The target is an alcohol dehydrogenase catalytic domain-containing protein from Vulcanisaeta.

Target sequence: MKALVWTAIKRMEIKDVEKPKPGPGWVLLKVRYTGICGSDVSGFLGLNELRKPPLIMGHEFTGVVEDVGPGVPKDVVGKLFAVNPIVGCGHCRYCKMGLKNLCVERKIIGIDYPGAYAEYVLAPYDNLYPVTDPIRGALAEPLATSLRLSDYRALLLVIQSWFLGLGLLVHSQ

Starting minibinder: QSEEEEFESFLSFMENNPIPPSPGSDVSAVIENDDDNAKLVGAPLPGSGEEAKLKARILFLMSKAIRKIWNGDDEEYVIDMQ

Structure prediction before any mutation:
Amino acid sequence: MKALVWTAIKRMEIKDVEKPKPGPGWVLLKVRYTGICGSDVSGFLGLNELRKPPLIMGHEFTGVVEDVGPGVPKDVVGKLFAVNPIVGCGHCRYCKMGLKNLCVERKIIGIDYPGAYAEYVLAPYDNLYPVTDPIRGALAEPLATSLRLSDYRALLLVIQSWFLGLGLLVHSQ
Amino acid sequence: QSEEEEFESFLSFMENNPIPPSPGSDVSAVIENDDDNAKLVGAPLPGSGEEAKLKARILFLMSKAIRKIWNGDDEEYVIDMQ
């Protein structure tokens, strides 16, 4: 697959990389929407110590499930989801309460894992939020999700992503 | 179209299609992969000065690269600002 790889401070390259395969409890999404955050710009400039090249960035996205790993229901295939980029450890009290942002061992898609600046991205099944409209999905029903998403970055995906078409973009087809 | 002309079009898009500021928000460009079109669909309010122009250029170059990926463009593309 093609991905935008941050290869060094102030350098990004479109590269061919191996198309990822979902492990247990994970899904493969074909990316439909991505946000570019100011933290990604700061990361590119080397101003964010949490990020190191090489990295595929992109932590605000929606996608259509193309494939599922072991233990994931197959009925999600072909459906559109918004994604919480915060990956909990799965075994601490905060993860068991659904408070992944408080997990001490939390990792982030687009920082610790490959992100959405690519054709495909992996995410945990538990981090999927069903959406029926790509535009509404990028905005991720802000009021309905705020109590489940105490993480500031997940709220940013919901609040700041919106849709307005101008002929400035190249078609996917 | 030159890349500089595309960047001027991107700056005009930012001015005409601002994403409203929200508390604690660092909202940036949103890109859609529609069945027919990879589209830039929203951008932050432009700041003033050289730092804001630099950030806008980086956003533009990243958005262009993502659109090339989703449109199946086979050309090599490098963002190099070293």
């Amino acid at each position: 697959m093609k991905a935008l790889v941050w290869t060094a401070i102030k350098r990004m390259e479109i590269k061919d990389v191996e198309k990822p395969k979902p492990g247990p409890g994970w899904v493969l999404l074909k990316v439909r929407y991505t946000g570019i955050c100011g933290s990604d710009v700061s990361g590119f400039l080397g101003l964010n110590e949490l990020r190191k090249p090489p990295l595929i960035m992109g932590h605000e996205f929606t996608g259509v499930v193309e494939d599922v790993g072991p233990g994931v229901p197959k009925d999600v295939v072909g459906k559109l989801f918004a994604v919480n980029p915060i990956v909990g450890c799965g075994h601490c009290r905060y993860c068991k309460m659904g408070l992944k942002n408080l997990c001490v061992e939390r990792k982030i898609i687009g920082i610790d894992y490959p992100g959405a600046y690519a054709e495909y991205v992996l995410a945990p099944y538990d981090n999927l939020y069903p959406v029926t409209d790509p535009i509404r999905g990028a905005l991720a029903e802000p009021l309905a999700t705020s109590l489940r998403l105490s993480d500031y970055r997940a709220l940013l995906l919901v609040i700041q992503s919106w849709f307005l078409g101008l002929g400035l973009l190249v078609h996917s087809q | 179209q030159s890349e500089e002309e595309e960047f001027e079009s991107f700056l005009s898009f930012m001015e005409n299609n601002p994403i409203p500021p929200s508390p604690g928000s660092d909202v940036s460009a949103v890109i859609e992969n529609d069945d027919d079109n990879a589209k830039l669909v929203g951008a932050p309010l432009p700041g003033s000065g050289e730092e804001a122009k630099l950030k806008a250029r980086i956003l533009f170059l990243m958005s262009k690269a993502i659109r090339k990926i989703w449109n199946g463009d086979d050309e090599e593309y490098v963002i190099d600002m070293q």

All structures and binding effects described here are computed predictions, not measurements.

The first mutant carries F13->Y, in the binder's first helix, where F13 has no lasting contact with the target. Were the binder to take on this swap, the predicted result would be no real change in binding. The binder shifts position, but Y13 finds no regular partner either, so its added hydroxyl probably has little to do. The starting design remains the parent sequence.

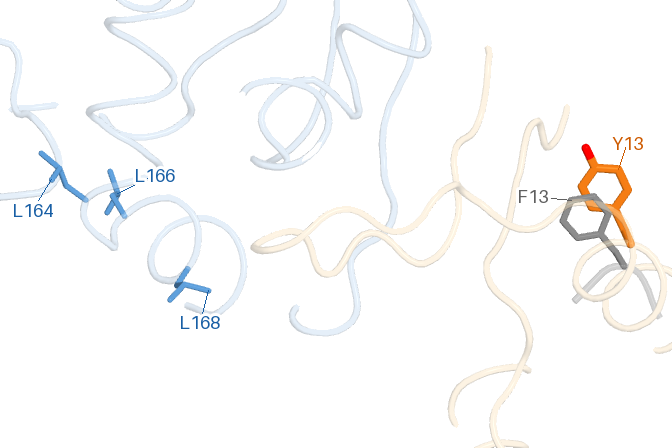
Binder swap F13->Y with target L164, L166 and L168, showing the old side chain in gray, the new one in orange and target residues in blue. These views use one predicted model apiece and draw its polar contacts as dashes; only those that persist from model to model count as bonds in the text.

Next come S28->V and K39->Y. In the binder's first strand, S28 hydrogen-bonds to the backbone of target I36 and G38, while K39, in the second strand, has no regular target partner. Following these swaps, the modelled complex shows essentially unchanged binding, and neither is kept. In a shifted pose, V28 retains the I36 bond and lies against target I36, C37 and G38, while Y39 grazes target R148. The new packing may only offset the lost G38 bond.

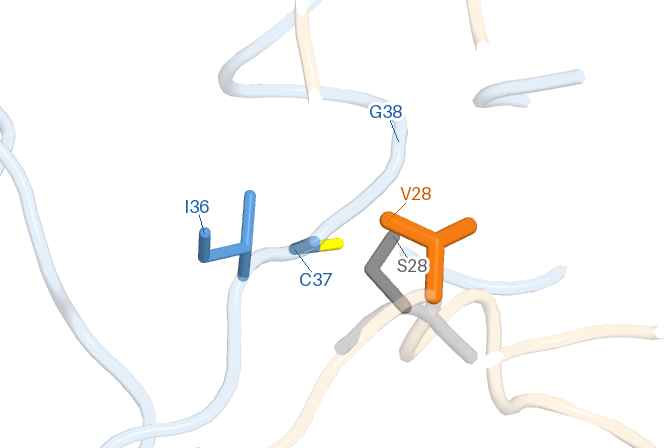
S28->V with target I36, C37 and G38, the old binder overlaid on the new pose.

S12->E and V27->I change a first-helix residue and a loop residue, neither in consistent contact with the target. Per the model, binding moves upward, and this mutant becomes the parent sequence. The pose shifts, with I27 brushing target I36 and E12 still unengaged. These contacts do not explain the gain, and neither swap can be credited alone.

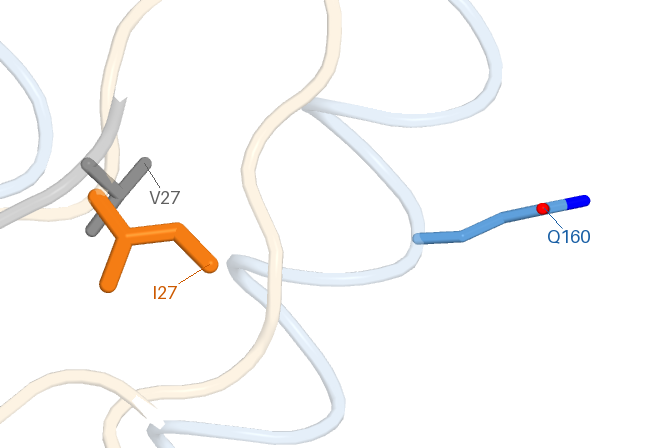
V27->I with target Q160.

Another mutant combines I31->V and W70->L. Binder I31 pairs its backbone with target T34 and rests on T34 and I36. W70, in the binder's second helix, covers target V31 and T34 and hydrogen-bonds to the A118 backbone. Compared with the parent sequence, the pair is predicted to reduce affinity and is dropped. The new valine keeps only the backbone bond, and L70 just skims target V31, A118 and E119. The smaller side chains probably underfill this patch, though either could be responsible.

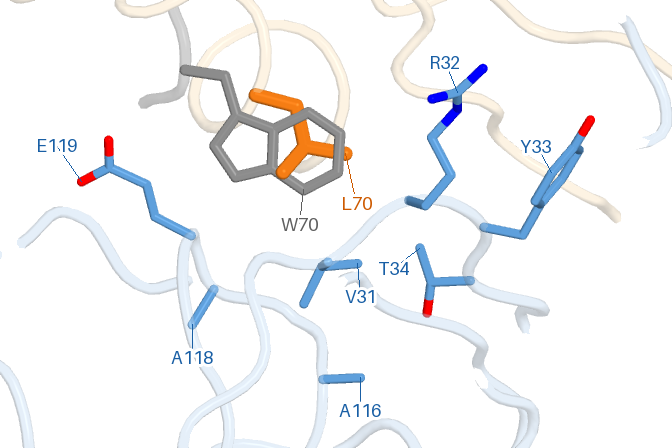
W70->L with target residues including V31, T34, A118 and E119.

P46->K replaces a binder loop proline that does not engage the target. This mutant is predicted to bind worse and is set aside. K46 makes no lasting contact either, so the interface offers no explanation. Proline's rigidity may help shape the loop.

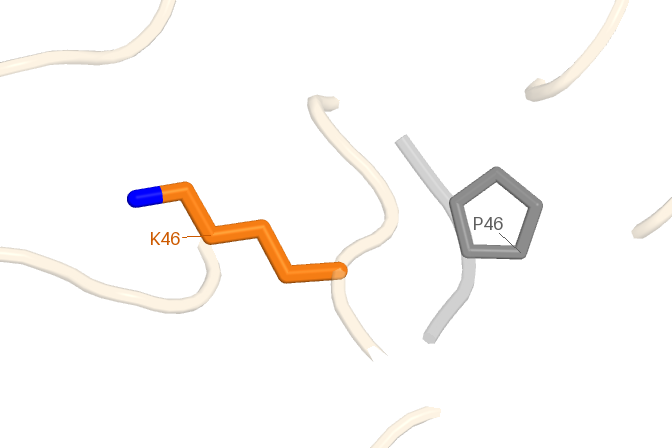
P46->K, the old binder overlaid on the new pose, with no target residue near enough to draw.

A29->S and I31->H both fall in the binder's first strand. A29 and I31 pair with the backbone of target I36 and T34, respectively, and the I31 side chain touches both. Were the binder to adopt these swaps, the expected result would be a loss of binding strength, so the parent sequence stands. The pose moves, both backbone pairings disappear, and H31 meets target L50 instead. Binder E32 and N33 also lose hydrogen bonds, suggesting that the more polar pair unsettles the strand.

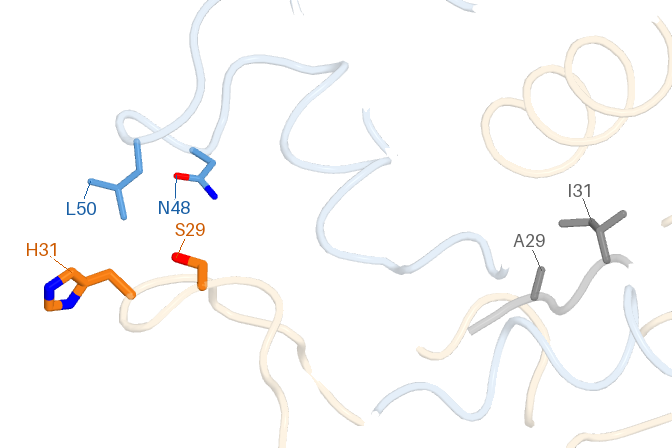
I31->H and A29->S with target N48 and L50, the old binder overlaid on the new pose.

S25->F alters a binder loop residue with no regular target partner. It comes with Q82->E at the binder's tail, where Q82 touches target K10 and hydrogen-bonds to the I9 backbone. Following both swaps, the complex shows about the same computed binding, and neither is retained. F25 settles against target Q160 and F163, while E82 keeps the K10 contact but loses the bond. A gain and a loss may cancel.

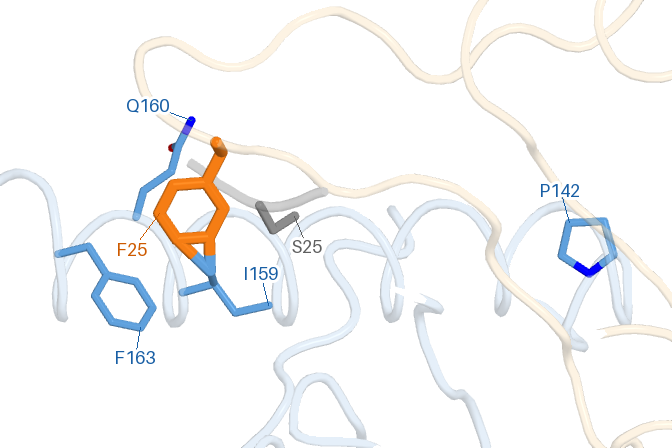
S25->F with target P142, I159, Q160 and F163.

The next pair is D26->L and M62->V. Binder loop residue D26 touches target C37 and G38 and bonds to the S39 backbone, while M62 reaches from the second helix to target M12 and I36. Modelled binding moves neither up nor down, leaving the parent sequence in place. L26 retains only C37, and V62 meets target I36 and Y117. A new backbone bond between binder I27 and target G38 may compensate for the lost one.

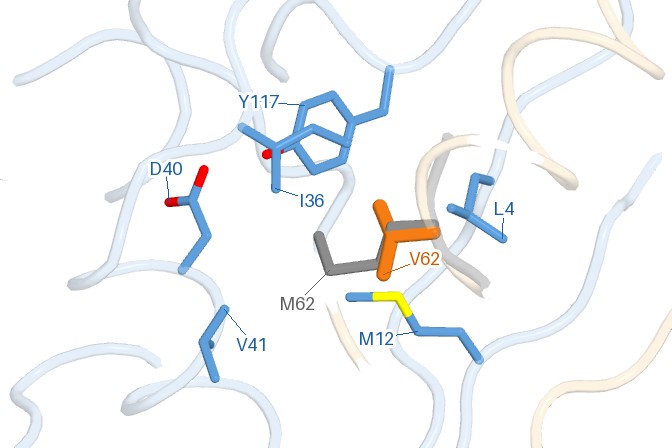
M62->V with target residues including M12, I36 and Y117.

I66->S changes a second-helix residue nestled against target T34, I36 and Y117. The swap is predicted to reduce affinity and is not kept. S66 makes only glancing contact with target L4 and Y117. Serine is probably too small and polar for this largely hydrophobic site.

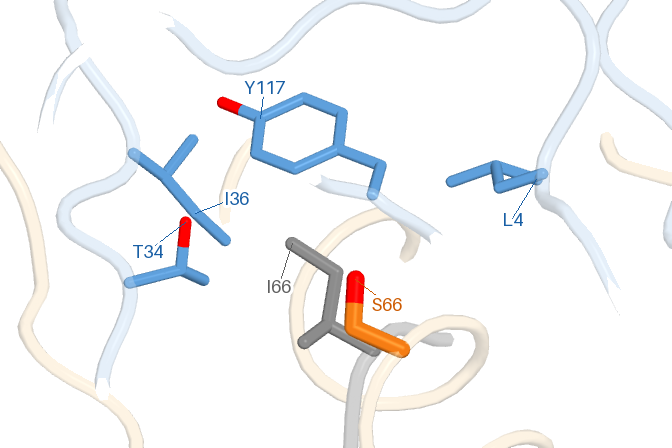
I66->S with target L4, T34, I36 and Y117.

A65->F arrives with M81->E. In the binder's second helix, A65 sits against target L4 and I14, while M81, in the tail, pairs backbones with target K10 and leans on F44. This mutant is expected to bind far worse and is discarded. Both new residues keep those partners, but binder K68 loses target I14, and binder Q82 loses target I9 and K10. The ring may wedge the helix away, or a charge may be unwelcome beside F44; the effects cannot be separated.

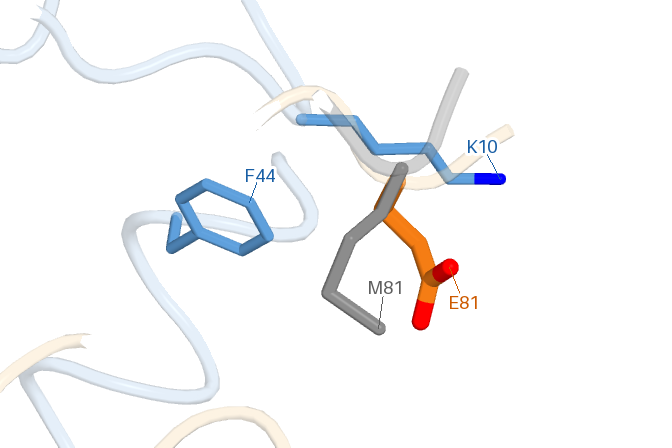
M81->E with target K10 and F44.

S63->L and A65->W enlarge two second-helix residues: S63, which grazes target I36, and A65, which faces target L4 and I14. Were the binder to take on both, the predicted result would be a large loss of binding, so neither carries forward. L63 rests on I36 and W65 adds target M12, but the pose shifts and binder I31 loses I36. Both mutants with a bulky residue at 65 fare badly, which suggests limited room, although each includes a second swap.

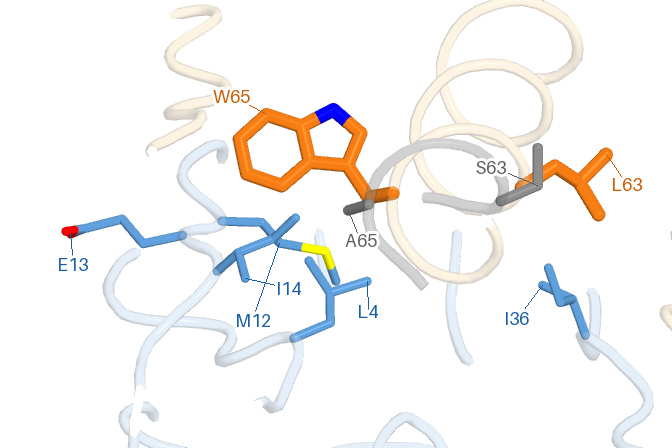
A65->W and S63->L with target L4, M12, E13, I14 and I36.

W70->L now appears alone, replacing the ring that covers target V31 and T34 and bonds to A118. Following this swap, the modelled complex shows impaired binding, and W70 stays. L70 holds only target V31, and binder I31 and I66 lose some packing. Leucine is thus enough to do harm without I31->V, probably because it lacks the ring's broad surface.

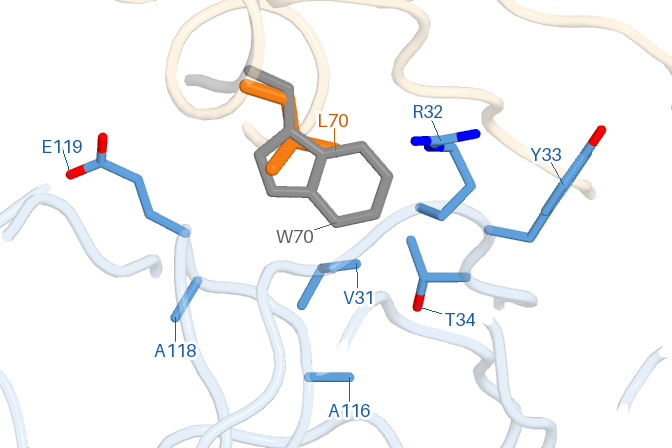
W70->L with target residues including V31, T34 and A118.

P44->Y lies in the binder's second strand, where P44 has no sustained target contact. Per the model, binding moves upward relative to the parent sequence, and the swap is carried forward. Y44 also stays off the target, but binder A29 gains packing against target I36. The benefit is probably indirect: proline lacks a backbone NH and suits strands poorly, so replacing it may steady the sheet.

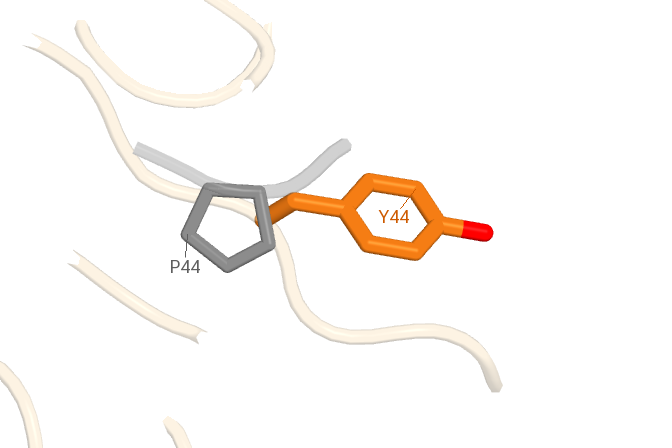
P44->Y, with no target residue near enough to draw.

K55->R and M62->I share the second helix. In the current parent sequence, K55 touches target V41, and M62 spans target M12, I36, V41 and F44. The pair is predicted to preserve affinity and is not adopted. R55 adds hydrogen bonds to target S42 and the G38 backbone, while I62 trades V41 and F44 for target Y117. The new bonds may balance the shorter reach at 62, or both changes may matter little.

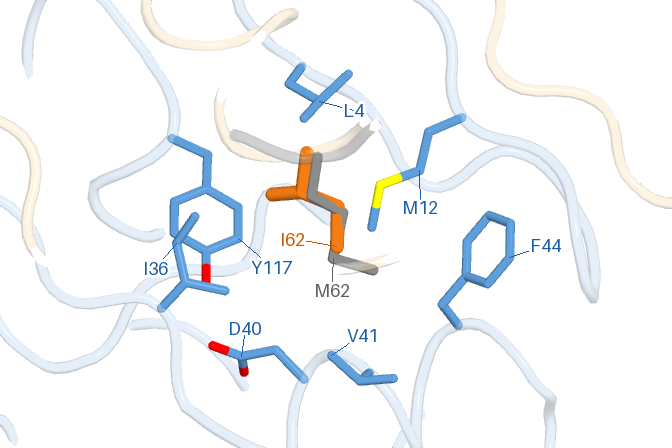
M62->I with target residues including M12, I36, V41, F44 and Y117.

E32->D is paired with W70->F. Binder E32 lies against target R32 and Y33, making a salt bridge and a hydrogen bond, respectively, and W70 contacts target V31, T34 and A118. This mutant is computed to bind about as well, and the parent sequence stays. D32 keeps the salt bridge, and F70 covers V31 and T34 without bonding to A118. Given the leucine result, aromatic packing probably matters more than that bond.

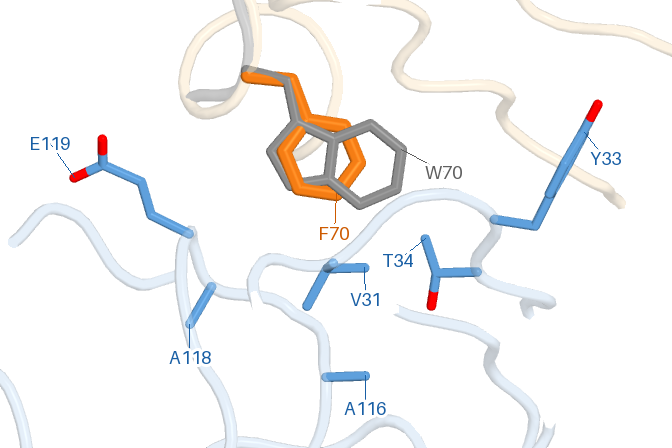
W70->F with target residues including V31, T34 and A118.

Q82->R changes the binder's terminal residue, which now touches target K10 and R11 and bonds to the I9 backbone. Were the binder to take it on, no real change in binding would be expected, and it is not kept. R82 retains the packing, loses the bond and brings a positive charge near target R11. A mobile chain end probably absorbs this cheaply.

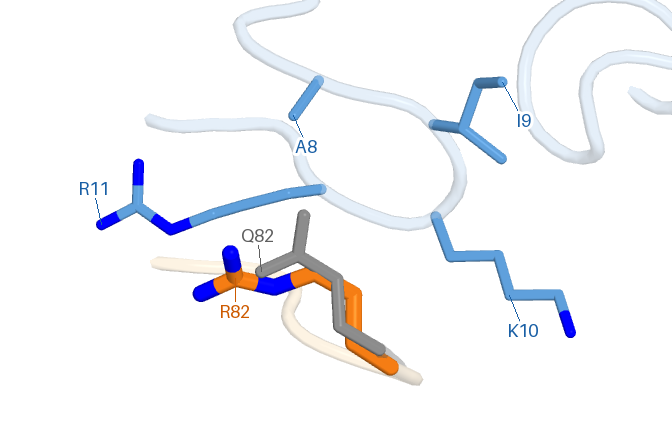
Q82->R with target A8, I9, K10 and R11.

The best design overall carries S12->E, V27->I and P44->Y. It is predicted to bind far better than the start, with a confidently modelled interface.

Its sequence: QSEEEEFESFLEFMENNPIPPSPGSDISAVIENDDDNAKLVGAYLPGSGEEAKLKARILFLMSKAIRKIWNGDDEEYVIDMQ

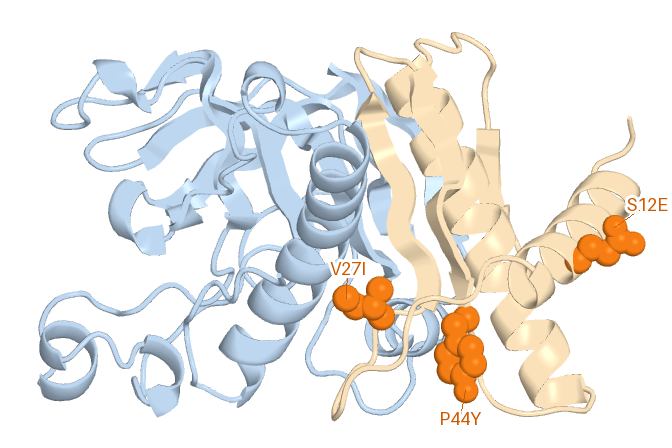
The whole final complex, with the target pale blue, the binder pale orange and side chains that differ from the start as orange spheres.

The predictions favor a binder that pairs backbones with two stretches of the target: binder residues 28 to 33 along target R32 to I36, and binder residues 77 to 81 along target K10 to I14. In the first stretch, they favor nonpolar A29 and I31 against target I36, with an acidic residue at 32 beside target R32.

The second helix supplies much of the hydrophobic packing. It appears to want a nonpolar residue at 62, a small one at 65, a substantial hydrophobic one at 66 and an aromatic ring at 70. Binder I58, I69 and I79 also pack against the target but are untested.

The predictions disfavor serine at 66, leucine at 70, lysine in place of P46, the polar pair at 29 and 31, and probably bulk at 65, while the terminal residue is tolerant. The predicted gains come from keeping the central contacts and changing positions with little direct contact, through E12 with I27 and through Y44 in place of a strand proline.